The target is a pentapeptide repeat-containing protein from the cyanobacterium Nostoc. The site in question is a stretch of loops near the end of its chain.

Target sequence: MDAEELLDKYAAGERNFHSENLSEENLKGADLCEIDLYGANSAGVDLSGANLTQAKLNSTNLTKAFLTDTKLSSISASSAIFAWTDLNGADLSWSTLNSANLNHANLEQANLIGVDLSSAKLFMQT

The starting design is a helical minibinder of 75 residues: EEEEEEEEEEKELLIYIAKQAIKFLLDEAKKNPAKAKKANELAISLLTILLNLESAPSPEELKKRIDEAFEKFKQ

Modelled complex:
């Protein structure tokens, strides 16, 4: 599914994009609040400046995604893969990231207030 | 070889302590709005170290960074 198709369906009221392949798509600045990307492949996606407030990103692959200045507050992202992501300036406040993989993620200037990082993978060893 | 193994064990302990410090800082940011920004910044500083352990500092530098984070938080 490319970015144009995703945005058309989202504007039509669709929120369920389970297991979709959005890898390398350009979604910069998109308003995607409450989108459900459970199990999606979003590797290398550009979501810089996007609004993903209250999105469901559980088990989503975001490896090497661009998430700079992205609104990710109150998301559910248990077991999501944020390996090598750029989360610089992202708002992750009040989000659930338990068991997420954050290896090599850039969290500079991010907002982590209220985040649940229980059992997150914060380094290569586990 | 024995010294190398002991250094790895000390590093693993210090990583565990850093994770607990991060949890403490993020919990305090939730409970104490006046310190929320500082707690968040210090938690990010510690997380950045953990997320890039391929070039991890020595156990002594890890301990120093943890101590600095708590000292700055108390200010």
């Amino acid at each position: 599914m490319d970015a144009e198709e995703l945005l058309d369906k989202y504007a039509a009221g669709e929120r369920n994009f389970h297991s979709e392949n959005l890898s390398e798509e350009n979604l910069k600045g998109a308003d995607l609040c409450e989108i459900d990307l459970y199990g999606a492949n979003s590797a290398g996606v550009d979501l810089s400046g996007a609004n993903l407030t209250q999105a469901k990103l559980n088990s989503t692959n975001l490896t090497k995604a661009f998430l700079t200045d992205t609104k990710l507050s109150s998301i559910s992202a248990s077991s999501a893969i944020f390996a090598w992501t750029d989360l610089n300036g992202a708002d992750l406040s009040w989000s659930t990231l338990n068991s997420a993989n954050l290896n090599h993620a850039n969290l500079e200037q991010a907002n982590l207030i209220g985040v649940d990082l229980s059992s997150a993978k914060l380094f290569m060893q586990t | 070889e024995e010294e190398e193994e002991e250094e790895e064990e000390e590093k693993e302990l210090l990583i565990y302590i850093a994770k607990q410090a991060i949890k403490f800082l993020l919990d305090e940011a939730k409970k104490n709005p006046a310190k929320a920004k500082k707690a968040n910044e210090l938690a990010i500083s510690l997380l950045t170290i953990l997320l890039n352990l391929e070039s991890a500092p020595s156990p002594e530098e890890l301990k120093k960074r943890i101590d600095e984070a708590f000292e700055k938080f108390k200010q």

Each mutant is built on the template, the best design so far, beginning with this one, which has no reliable placement on the target. All structures and binding effects here are computed rather than measured, so they may be mistaken. Edits always refer to the binder.

## Mutant 1: K19L/L26F/N40F

K19L/L26F/N40F is predicted to be harmless but no help. It puts large hydrophobic side chains on both helices, yet the binder still finds no definite position, and the template stays.

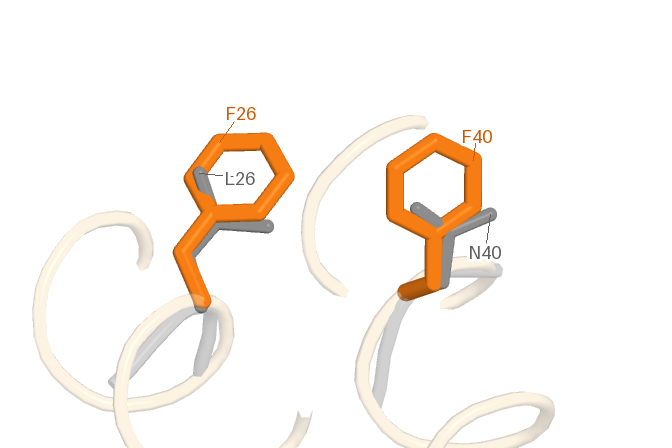
N40F and L26F, with the old binder laid onto the new pose, old side chains gray and new ones orange, and no target residue (otherwise blue) near enough to draw. Throughout, dashed lines are the polar contacts of just the one model drawn; the text follows the consensus of the predictions, so the two can differ.

## Mutant 2: I44F/L50Y

The calculation disfavors I44F/L50Y. Two aliphatic side chains on helix 2 become aromatic, but without a trustworthy pose before or after, contacts cannot explain the decline.

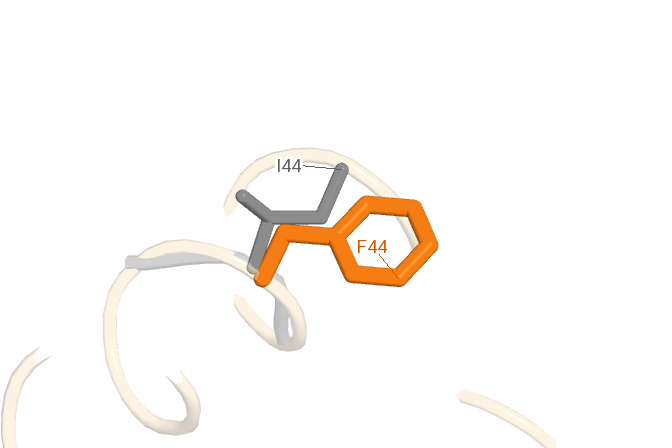
I44F, with the old binder laid onto the new pose and no target residue in range.

## Mutant 3: L50I

L50I is about level with the template by the score. Moving this side chain's branch closer to the helix 2 backbone leaves the docking unresolved, and the edit is dropped.

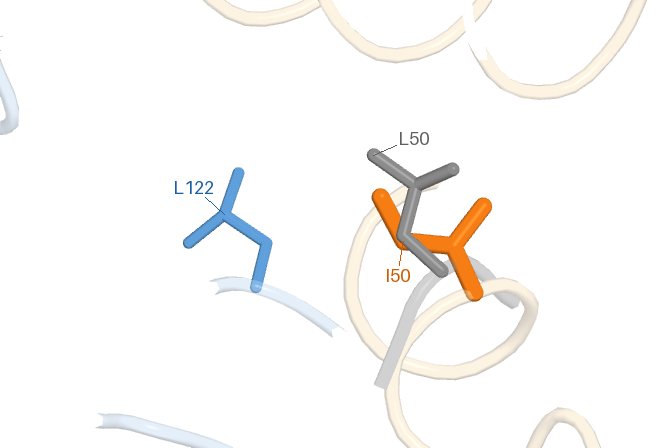
L50I beside the target's Leu122.

## Mutant 4: I44Q/L50G

I44Q/L50G is predicted to be harmful. Helix 2 loses hydrophobic surface and gains a flexible glycine, which may matter, though neither design docks clearly enough to tell.

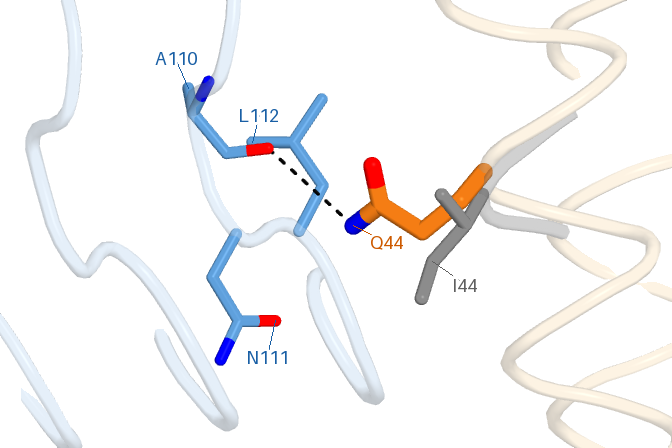
I44Q near the target's Ala110, Asn111 and Leu112, with the old binder laid onto the new pose.

## Mutant 5: I44V/L47V

I44V/L47V is superior by the score and becomes the template. A credible pose now emerges: on helix 2, Val44 rests against the target's Leu112, while Val47 grazes its Leu107, Leu112, Leu117 and Leu122. Shorter hydrophobic side chains may let the helix settle onto this leucine patch, although neither edit can be credited alone.

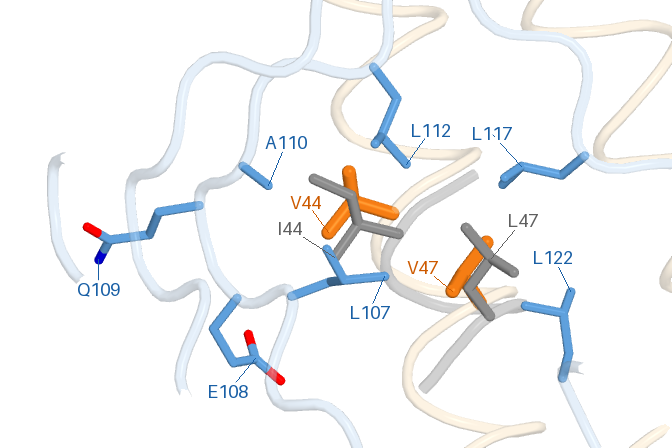
I44V/L47V among target residues including Leu107, Leu112, Leu117 and Leu122.

## Mutant 6: K30Y/T48R/L51I

The calculation strongly disfavors K30Y/T48R/L51I. In the template, Lys30 on helix 1 lies against the target's Trp94. On helix 2, Thr48 hydrogen-bonds to the target's Glu108, and Leu51 meets its Leu107 and Leu122. The mutant has no dependable pose, and any of the three edits could be responsible.

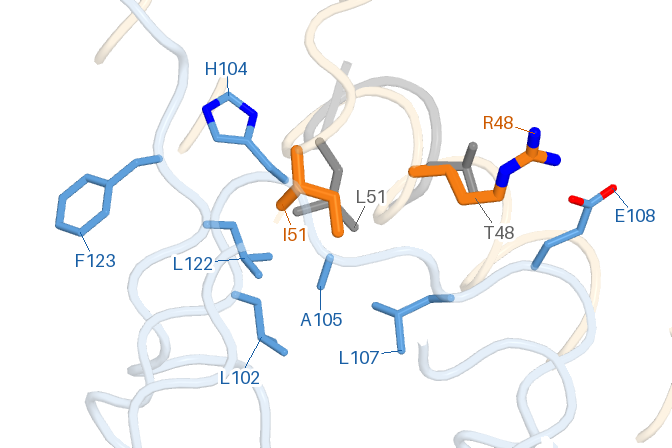
L51I and T48R with target residues including Leu107, Glu108 and Leu122.

## Mutant 7: L26F

On its own, L26F is predicted to be very harmful. Leu26 on helix 1 nestles against the target's Leu112 and Leu117, and with phenylalanine the binder's placement becomes uncertain. Both residues are hydrophobic, so the likely problem is shape: a rigid ring may not fit where leucine does.

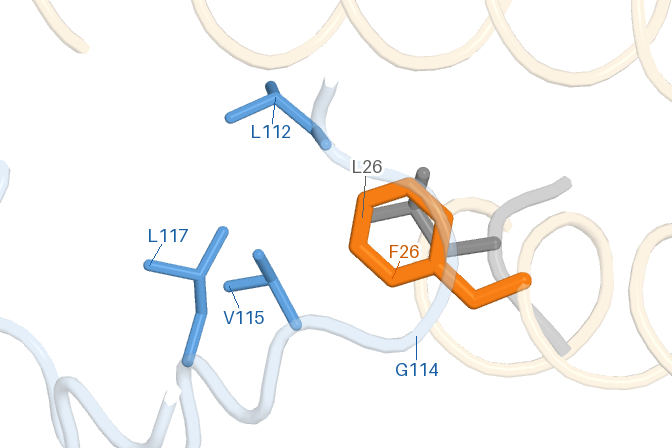
L26F facing the target's Leu112, Gly114, Val115 and Leu117.

## Mutant 8: L51V

L51V is favored by the calculation and carried forward. Leu51 on helix 2 touches the target's Leu107 and Leu122. Valine keeps Leu122, trades Leu107 for Leu102 and gains a backbone-to-backbone hydrogen bond with the target's His104. The shorter side chain probably lets the two main chains approach.

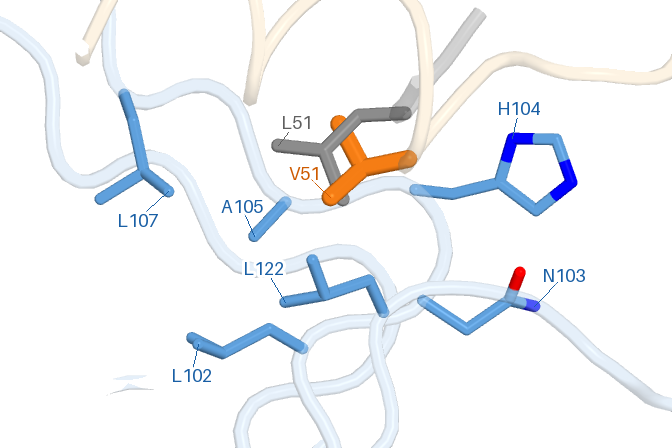
L51V with target residues including Leu102, His104, Leu107 and Leu122.

## Mutant 9: K19R/L26A/E54L

By the score, K19R/L26A/E54L is far inferior. The template's Lys19 only brushes the target's Phe123, but Leu26 sits on its Leu112 and Leu117, and Glu54 hydrogen-bonds to its His104. Alanine fills less space, and a leucine side chain cannot make that bond, either of which could explain why no clear pose remains.

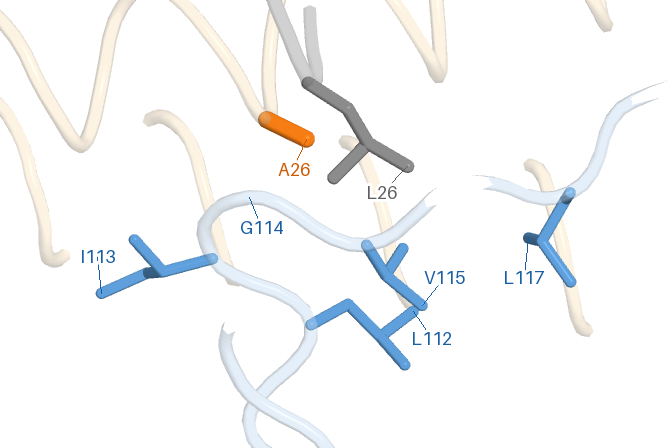
L26A opposite target residues including Leu112 and Leu117.

## Mutant 10: E6K/K30A/A39L

E6K/K30A/A39L is predicted to be helpful, and all three edits join the template. Ala30 touches the target's Trp94 as lysine did, so that contact needs no long side chain. Binder positions 6 and 39 make no lasting target contact before or after, leaving the gain unexplained.

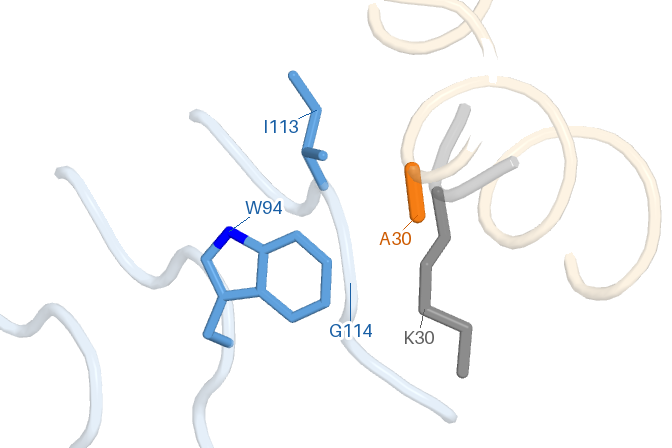
K30A beside the target's Trp94, Ile113 and Gly114.

## Mutant 11: V47I/N52H/E54A

V47I/N52H/E54A, all on helix 2, is heavily disfavored by the calculation. Val47 presses on the target's Leu117, whereas Ile47 only skims the leucine patch. Position 52 shifts its light touch from the target's His104 to Ala105, and position 54 still grazes His104. The binder's Val51 gains a backbone hydrogen bond with the target's Leu122 but loses Leu102, suggesting a less snug helix.

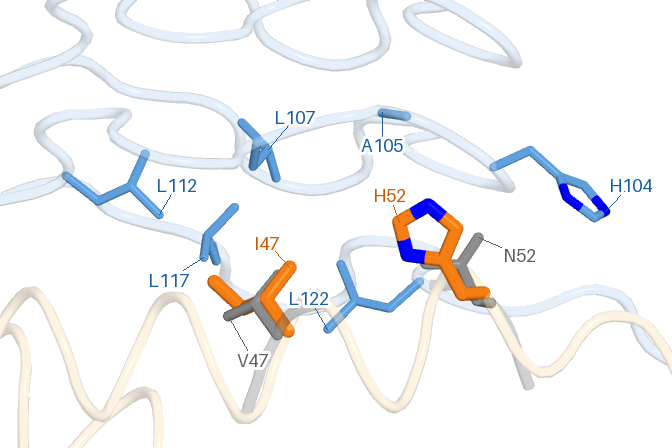
V47I and N52H with target residues including His104, Ala105 and Leu117.

## Mutant 12: L26Y/A36E/V51N

L26Y/A36E/V51N is much inferior by the score. Leu26 loses the target's Leu112, position 36 its faint contact with Ile113, and position 51 its hold on Leu102, His104 and Leu122. The binder docks differently, perhaps because more polar side chains suit this oily surface poorly.

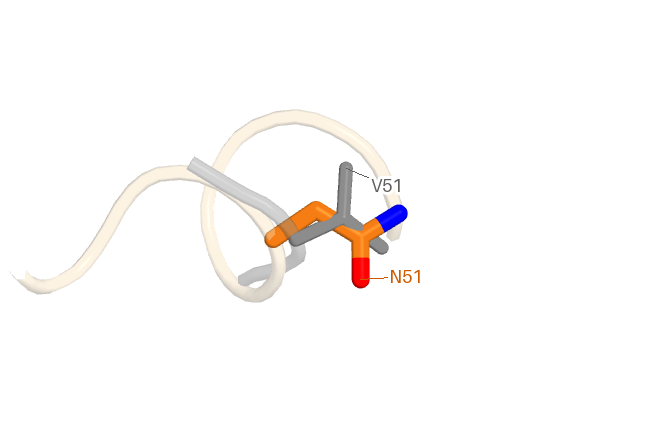
V51N, with the old binder laid onto the new pose and no target residue nearby.

## Mutant 13: A29D/L50M

A29D/L50M is predicted to be severely harmful. Ala29 on helix 1 lies against the target's Ile113, and Leu50 on helix 2 against its Leu122, but the mutant cannot be placed reliably. Burying a charge against isoleucine is a plausible cost, though methionine may contribute.

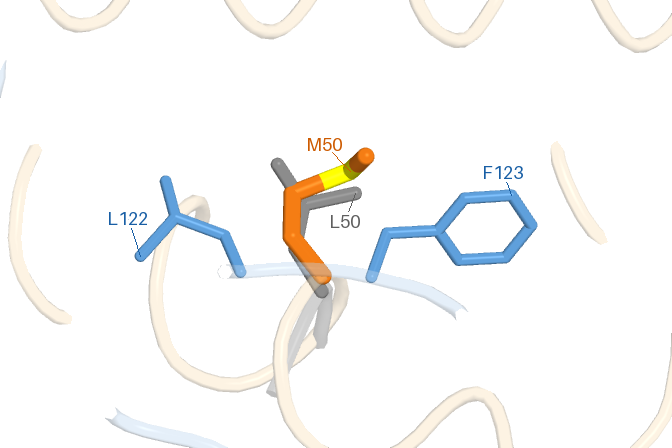
L50M near the target's Leu122 and Phe123.

## Mutant 14: N40G/V44Y

The calculation sharply disfavors N40G/V44Y. Asn40 on helix 2 hydrogen-bonds to the target's backbone at Ala110 and Leu112 and leans on its Asn111 and Ile113, while Val44 covers Leu112. The mutant adopts another pose, with neither position engaged. Glycine has no amide side chain for those bonds, and tyrosine may crowd the surface.

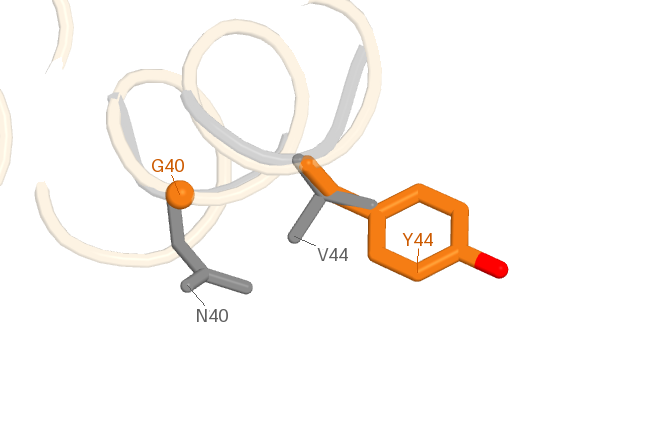
N40G/V44Y, with the old binder laid onto the new pose and no target residue close enough to show.

## Mutant 15: L26Y/V47I

With L26Y/V47I, the design is far inferior by the score. Leu26 and Val47 normally meet the target's Leu112 and Leu117, respectively, and enlarging both leaves no convincing pose. This fits the idea of limited room over the leucine patch.

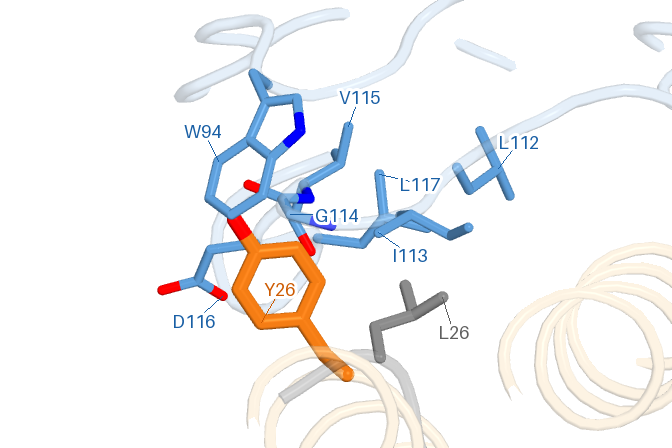
L26Y laid onto the template's pose, with target residues including Trp94, Leu112 and Leu117.

## Mutant 16: L50V/V51A

L50V/V51A is predicted to be very harmful. Val50 keeps the target's Leu122 and adds Phe123, and the binder's Glu54 gains packing against His104. Ala51, however, retains only the backbone bond to the target's His104, losing Leu102 and Leu122. Alanine may simply be too small there, although the paired edit prevents a firm conclusion.

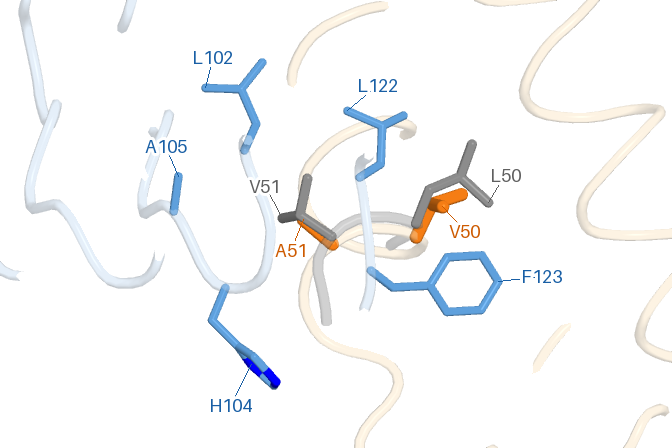
L50V/V51A with the target's Leu102, His104, Ala105, Leu122 and Phe123.

## Mutant 17: E7D/L42F

The calculation favors E7D/L42F, making it the new template. Neither position 7 on helix 1 nor position 42 on helix 2 holds a target contact, before or after. The binder's Asn52 gains a hydrogen bond to the target's His104, so the benefit may be indirect.

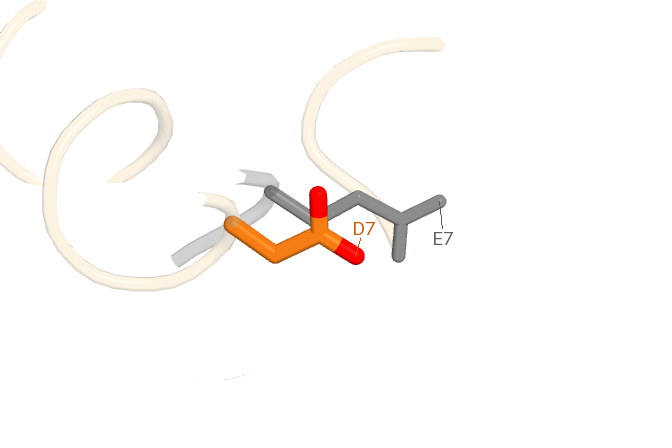
E7D, with no target residue within drawing range.

## Mutant 18: A34E/A56Y/S58T

A34E/A56Y/S58T is superior by the score and is kept. Position 34 on helix 2 and loop positions 56 and 58 have no persistent target contact in either design. Elsewhere, the binder's Lys19 settles against the target's Phe123, though the contacts do not reveal why.

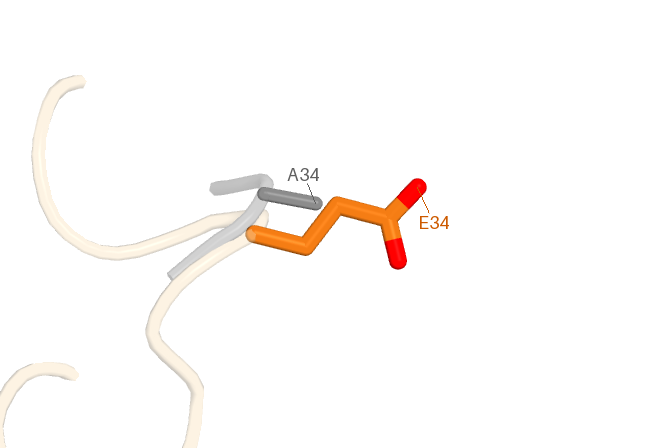
A34E, with no target residue near enough to appear.

## Mutant 19: L26R/V51L

L26R/V51L is strongly disfavored by the calculation. Arginine brings a charge where Leu26 meets the target's Leu112 and Leu117, and leucine restores bulk where Val51 fits against its Leu102, His104 and Leu122. Both plausibly contribute to the loss of a defined pose.

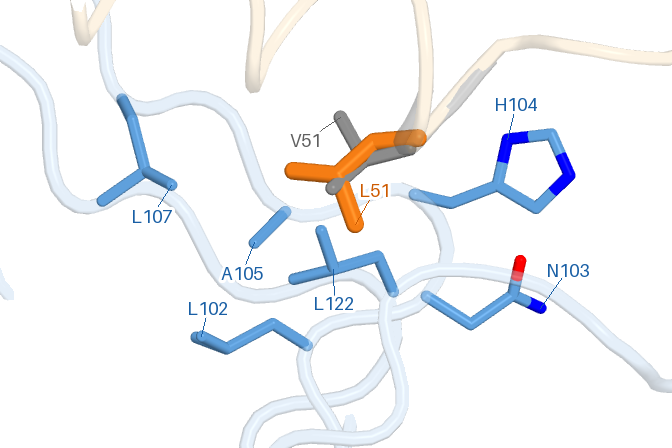
V51L laid onto the template's pose, with target residues including Leu102, His104 and Leu122.

## What this target wants

The best design is mutant 18, which carries E6K/E7D/K30A/A34E/A39L/L42F/I44V/L47V/L51V/A56Y/S58T. It is far superior to the start by the score, and its interface is predicted with confidence.

Final sequence: EEEEEKDEEEKELLIYIAKQAIKFLLDEAAKNPEKAKKLNEFAVSLVTILVNLESYPTPEELKKRIDEAFEKFKQ

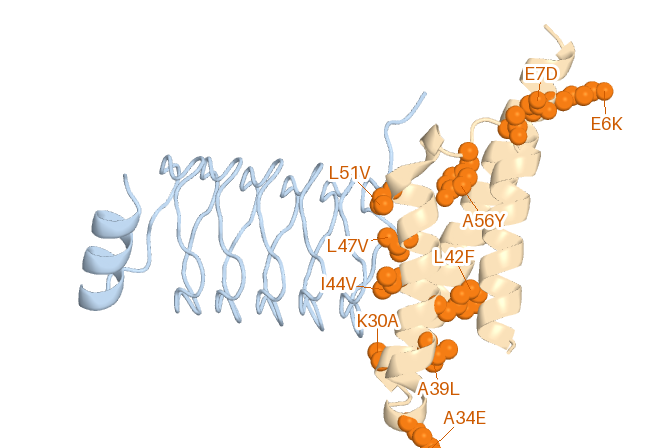
The final complex, with the target pale blue, the binder pale orange and side chains that differ from the start as orange spheres.

The predictions favor closely fitted aliphatic side chains over the target's leucines: leucine at binder positions 26 and 50, and valine at 44, 47 and 51. Alanines at 29 and 36 cover the target's Ile113, and one at 30 meets its Trp94. The binder's Ile15, Lys19 and Leu53 gather around the target's Phe123.

Polar contacts complete the modelled interface. The binder's Asn40 bonds to the target's backbone, while Asn52, Glu54 and the backbone of Val51 engage its His104. The binder's Lys23, never edited, forms a salt bridge with the target's Asp116.

The clearest thing to avoid is an aromatic ring at binder position 26. Combined edits also argue, less directly, against charge at 26 or 29, extra bulk at 44 or 47, and removing the polar side chains at 40 or 54. At 51, the predictions favor a side chain short enough to let the backbones meet, yet large enough to reach the neighboring target leucines.